Interviewer: The target is a bacterial DUF1499 domain-containing protein.

Target sequence: MGACPAAPKCVSSDENRPAHKVSPFEIVVPAAEAWRIVRSLVSDLPRTQIVTATSDYIHAECSSRIFGFIDDLELHLRASQGIIAVRSVARLGYSDLGVNRRRVERLRALLRGRGVIK

Starting binder: NILGYSKEELLKLIQEAMKSLKARRKLIKVFEAKMEQLKKEGSKRARRFYRELKYVKRNVEKSLKRGEEEVEYEPDDAYLLLSILFGN

Backbone model:
Amino acid sequence: MGACPAAPKCVSSDENRPAHKVSPFEIVVPAAEAWRIVRSLVSDLPRTQIVTATSDYIHAECSSRIFGFIDDLELHLRASQGIIAVRSVARLGYSDLGVNRRRVERLRALLRGRGVIK
Amino acid sequence: NILGYSKEELLKLIQEAMKSLKARRKLIKVFEAKMEQLKKEGSKRARRFYRELKYVKRNVEKSLKRGEEEVEYEPDDAYLLLSILFGN
């Protein structure tokens, strides 16, 4: 997954800068099971379309209904580390006012509720 | 402010645009006024926001053609739009 742009509209578990940093998802079930559940949950997110999915990578686009905003959500299964890395970024604007961090934390809550992650 | 709208008034107009085609037309006028201001400013940053706002305006115009009178309100969309309108 690519680095975040400098603008405050991106969070990533691969980032070290606090303004962009989120924790990765720490899986507590077999990696293949976690990945199937993650793919299902992402495909069910409101206004979210998976545009690329492989055995270890998902790219989804999250859109608005009337404004045409598109945010990119990326997930990378890192089975040897027991984590799923995550990045969420807005294509437009300078600041997202926390939108992408909230998206990641909503996904974390869903995965936790399914018993997939810590 | 833009066209006499404060940030709070614009947030309210954005909320109304989810359930009113009339409010969407008002919002388009706000976009047009801001785009004219950005065009006069002429900086690289202003040209980027002009392009972004032109894109948003086009999508709101398409929503008028579709006639969707009620769309579920998403506060996150309002935040992104305000970021573009005020350059934050």

Designer: Every structure and outcome here comes from computation, not from an assay.

Interviewer: Verdict on V56→Y in the binder?

Designer: Predicted to be detrimental, so the parent stays. In the binder's third helix, V56 rests against target F67 and F69. Tyrosine keeps only F69, and binder E52 and D76 lose a hydrogen bond and a salt bridge, respectively. The ring is probably too bulky for this spot.

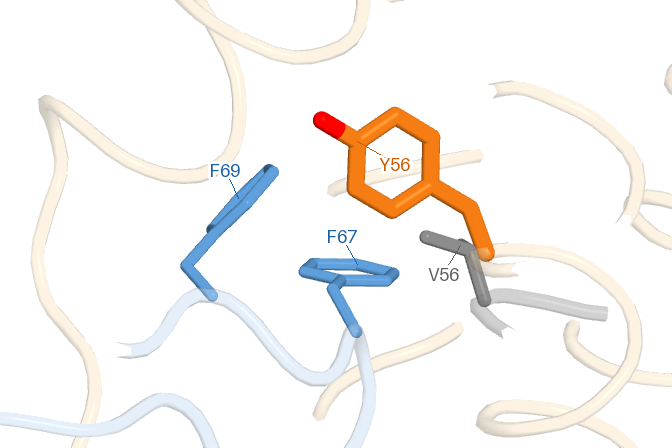
V56→Y beside target F67 and F69, with the old side chain gray, the new one orange and target residues blue. In every panel, a dashed line is a polar contact in that particular model; the description keeps to bonds found in a majority of the models.

Interviewer: Does K7→F with S83→A enhance binding?

Designer: Yes, the predicted gain is large, and both carry forward. Binder K7, in the first helix, has no lasting contact, while S83, in the fourth, hydrogen-bonds to the backbone of target Y94 and S95. Both replacements instead touch target L97. Nonpolar company plausibly suits that leucine, though neither substitution can claim the credit alone.

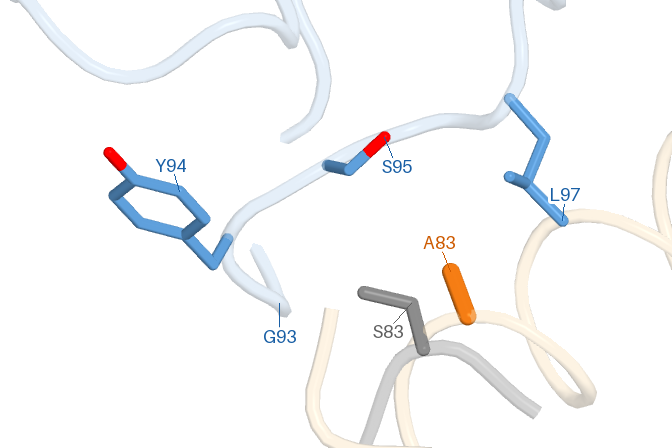
S83→A with target G93, Y94, S95 and L97.

Interviewer: Tell me if L82→F with A83→I compromises binding.

Designer: Yes, severely in the prediction, and neither is kept. In the fourth helix, binder L82 only grazes target L97, and phenylalanine finds no stable partner. I83 still meets L97, but binder F7 loses it, and contacts with target G93 and Y94 disappear. The extra bulk may displace this target loop.

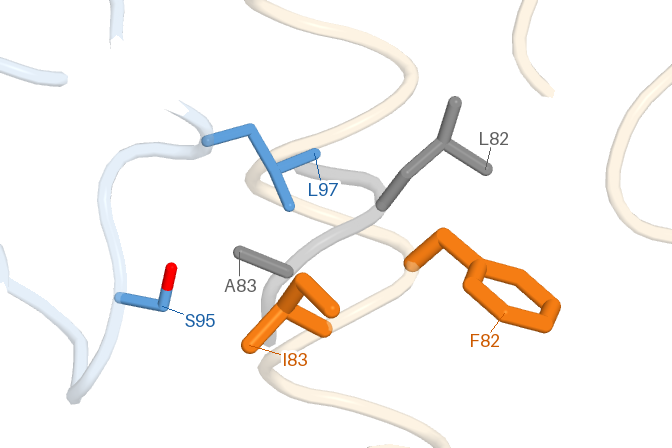
A83→I and L82→F near target S95 and L97.

Interviewer: Is Y55→I with E72→D worth synthesizing for tighter binding?

Designer: No, it is expected to bind worse than the parent. Binder Y55, in the third helix, lies against target G68 and L92 and hydrogen-bonds to the G68 backbone. Isoleucine, shorter and without a hydroxyl, loses all of that. In the binder's loop, D72 merely brushes target R47, where E72 has no persistent contact. Losing the tyrosine seems the likelier cause.

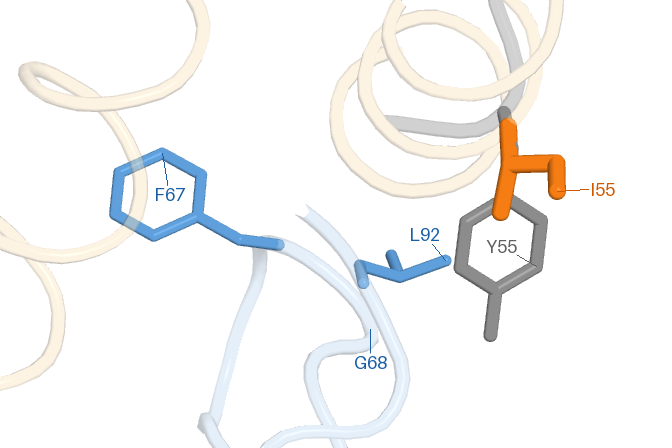
Y55→I with target F67, G68 and L92.

Interviewer: What's the verdict on F7→L with N59→L?

Designer: Strongly detrimental, by prediction, so both are dropped. In the parent, binder F7 touches target L97, and N59, in the third helix, sits against target F67 and G68. The variant cannot be placed reliably on the target, so there are no new contacts to explain the loss.

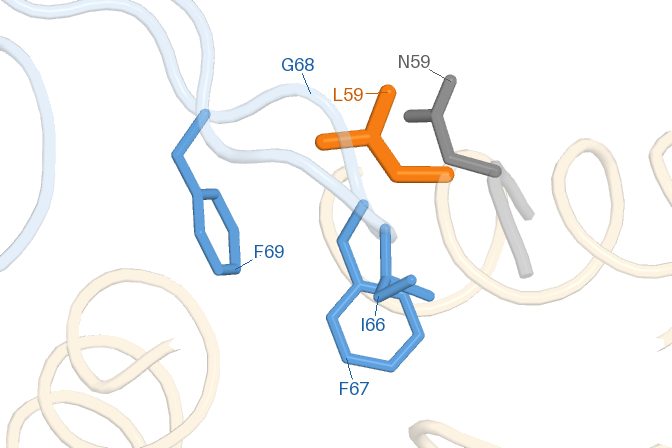
N59→L with target I66, F67, G68 and F69.

Interviewer: Does E52→Y with N88→Q improve binding?

Designer: Yes, predicted binding improves, and this becomes the parent. Binder E52, in the third helix, touches target L92 and hydrogen-bonds to the G93 backbone. Tyrosine gives up that bond and lies against both residues, a surface that may suit a flat ring. At the binder's tail, Q88 keeps the backbone hydrogen bond that N88 makes with target S95. Some contacts lapse, including binder F7 with target L97, and the two substitutions' shares can't be separated.

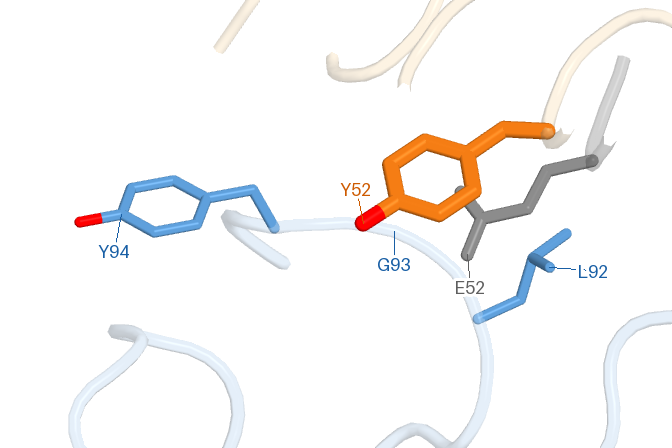
E52→Y with target L92, G93 and Y94.

Interviewer: Would Y52→F compromise binding?

Designer: Yes, modelled binding falls sharply, so tyrosine stays. Without the hydroxyl, the ring leaves target L92 and G93 for F69. Despite a few new contacts, binder F49 loses target Y94, binder Y55 loses target L92, and the tail's bond to target S95 breaks. The hydroxyl may help orient the ring, although no hydrogen bond from it is evident.

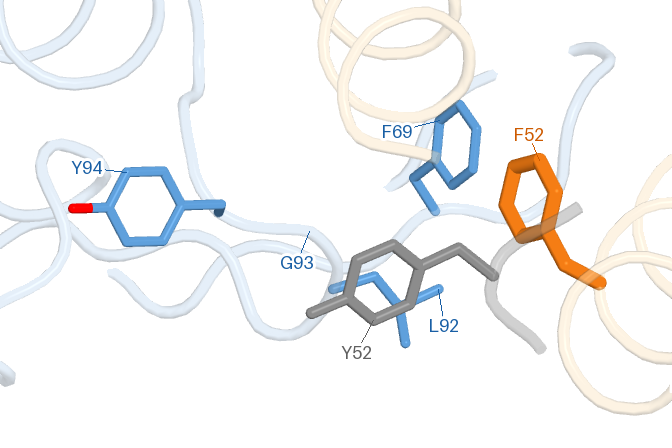
Y52→F with target F69, L92, G93 and Y94.

Interviewer: Is N59→D with V60→L worth making?

Designer: No, it is predicted to bind far worse, and the parent stands. Binder N59 and V60 both touch target F67, and V60 shares a backbone hydrogen bond with target I66. The variant has no dependable binding arrangement. A charge beside F67 or crowding from leucine could be responsible, but that is conjecture.

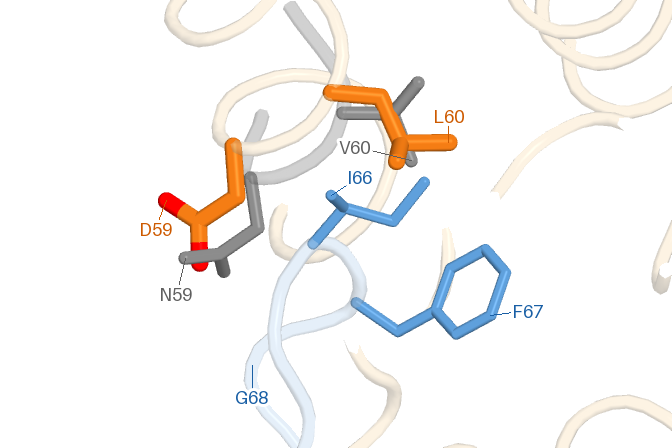
N59→D and V60→L laid onto the parent's pose, with target I66, F67 and G68.

Interviewer: Your verdict on Y52→R with E74→L?

Designer: Very detrimental in the prediction, and neither carries forward. Binder R52 still reaches target L92 and G93, but binder F49 loses target Y94 and binder I84 loses target G93. In the binder's loop, L74 trades the E74 salt bridge to target R47 for simple contact with target P46 and R47. A flexible, charged arginine may replace the ring poorly, though leucine could also contribute.

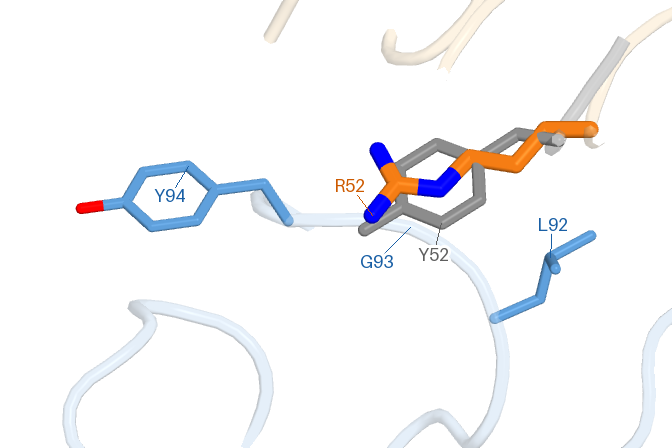
Y52→R with target L92, G93 and Y94.

Interviewer: Does A83→H with I84→N enhance binding?

Designer: No, predicted binding is greatly reduced, so the parent remains. Binder I84, in the fourth helix, nestles against target F69 and G93, and asparagine holds neither. H83 still touches target L97, but binder Y79 no longer does. A polar group probably serves F69 badly, and histidine may crowd its neighbours.

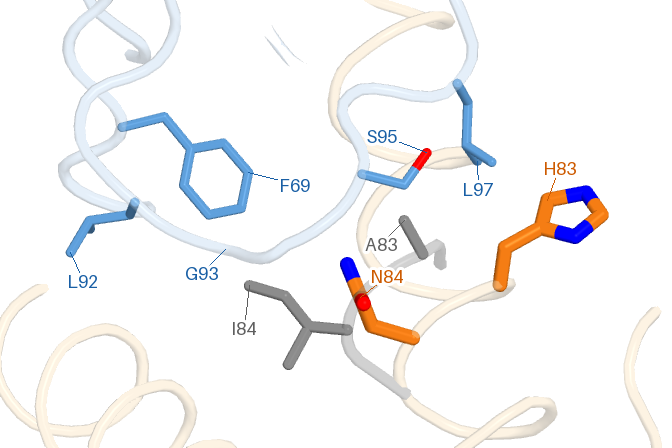
I84→N and A83→H with target F69, L92, G93, S95 and L97.

Interviewer: Tell me whether E74→N compromises binding.

Designer: It doesn't; it strengthens predicted binding and joins the parent. Asparagine stays against target R47 without the salt bridge, while binder D76 switches its pairing from target R102 to R103. The contacts don't clearly explain the gain, but the bridge from position 74 appears dispensable. Its loss alone is therefore unlikely to explain the earlier result with leucine.

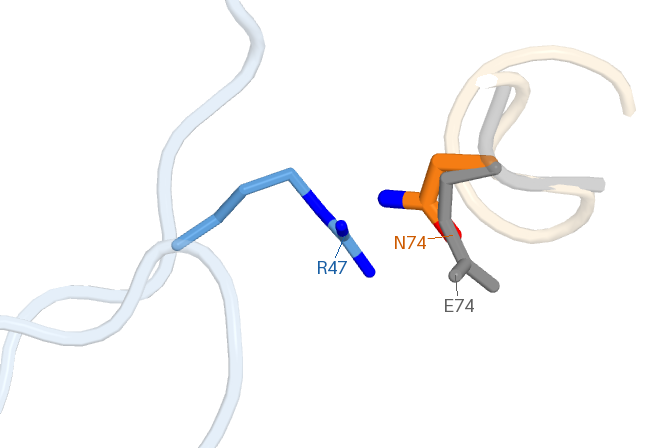
E74→N beside target R47.

Interviewer: Would V56→I with Q88→N be worth synthesizing?

Designer: No, it is expected to bind worse, and both are set aside. Binder I56 keeps target F67 and F69 and adds L92, while N88 retains the backbone bond to target S95. The contacts leave the decline unexplained. As with tyrosine, position 56 may dislike extra volume, but the shorter tail residue could matter too.

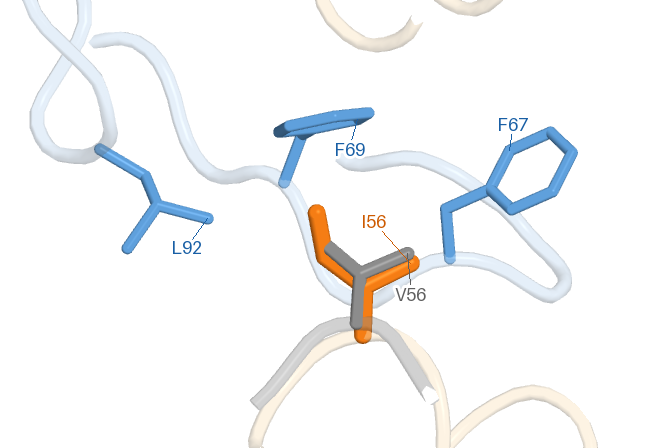
V56→I with target F67, F69 and L92.

Interviewer: Verdict on A83→N with I84→K?

Designer: Predicted to be highly detrimental, leaving the parent unchanged. Binder N83 maintains contact with target L97, but K84 abandons target F69 and G93 and only skims Y94 and S95. This echoes asparagine at 84 and suggests a need for a hydrophobic side chain, although position 83 changes in both trials.

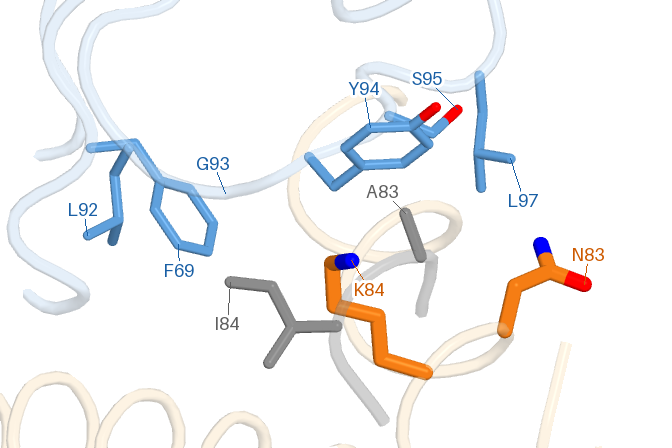
I84→K and A83→N with target F69, L92, G93, Y94, S95 and L97.

Interviewer: Does N59→E with V71→M enhance binding?

Designer: No, the prediction is much worse, and neither is adopted. The parent's N59 meets target F67 and G68, while V71, in the binder's loop, meets target R65 and I66. Both substitutions lengthen side chains around the same target loop, possibly crowding it, but the modelled complex is too uncertain to tell.

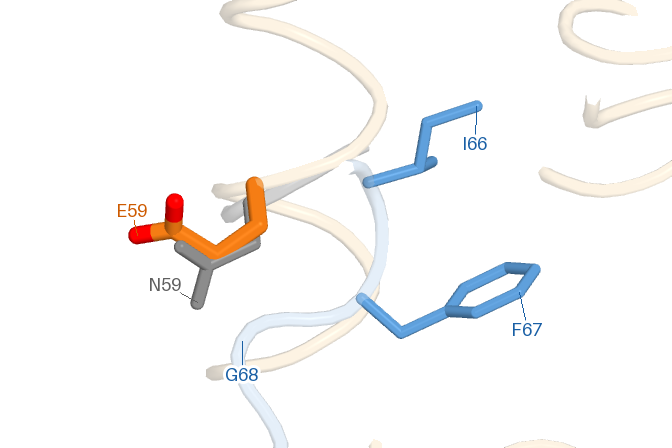
N59→E laid onto the parent's pose, with target I66, F67 and G68.

Interviewer: Tell me if V60→E with A83→S compromises binding.

Designer: Yes, the computed loss is large, so the parent holds. Binder V60 sits against target F67 and binder A83 against target L97, and the variant yields no trustworthy complex. Serine at 83 is compatible with a modelled interface in the starting design, so I suspect the charge introduced beside F67.

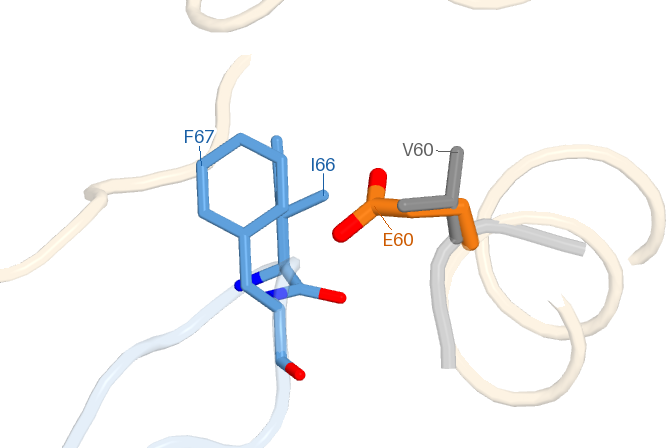
V60→E laid onto the parent's pose, with target I66 and F67.

Interviewer: Is N59→D with L81→P worth making for tighter binding?

Designer: No, it is predicted to bind far worse and is discarded. In the parent, binder N59 contacts target F67 and G68, and binder L81 contacts target F67 and F69. The variant's placement is unresolved. Proline could disrupt the fourth helix, and aspartate again brings charge near F67.

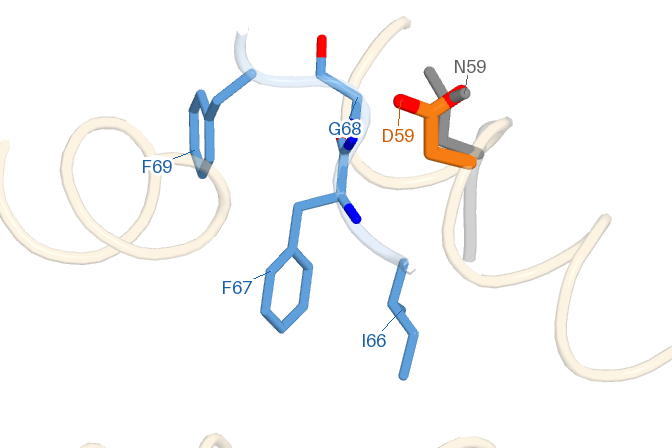
N59→D laid onto the parent's pose, with target I66, F67, G68 and F69.

Interviewer: Which design comes out best overall?

Designer: The one carrying K7→F, E52→Y, E74→N, S83→A and N88→Q. It has a confidently modelled interface and is predicted to bind far better than the start.

Final binder: NILGYSFEELLKLIQEAMKSLKARRKLIKVFEAKMEQLKKEGSKRARRFYRYLKYVKRNVEKSLKRGEEEVEYNPDDAYLLLAILFGQ

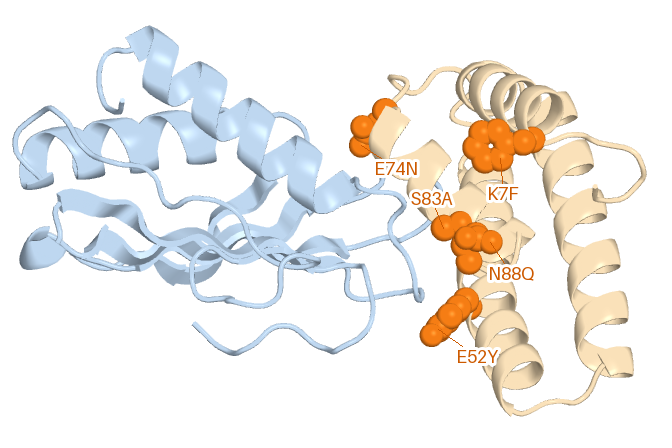
The final complex, with the target pale blue, the binder pale orange and side chains that differ from the start as orange spheres.

Interviewer: What does this target want from a binder?

Designer: The predictions favor a snug, largely hydrophobic cradle for target I66, F67 and F69, built from binder I14, M18, L27, V56, V60, L80, L81 and I84. Binder N59 borders it, and every variant replacing that asparagine fares badly, though always with a second substitution.

They favor tyrosines at binder 52 and 55, against target L92, G93 and G68, and a small alanine at 83 beside target L97. Backbone hydrogen bonds link binder V60 to target I66 and binder Q88 to target S95. At the edges, binder E68, E72 and D76 pair with target arginines, yet neutral asparagine is preferred to glutamate at 74.

The predictions argue against removing the hydroxyl at binder 52 or putting tyrosine at 56. More tentatively, because the evidence comes from paired substitutions, they discourage bulk at 83, polar residues at 84, acidic residues at 59 or 60, and proline in the fourth helix.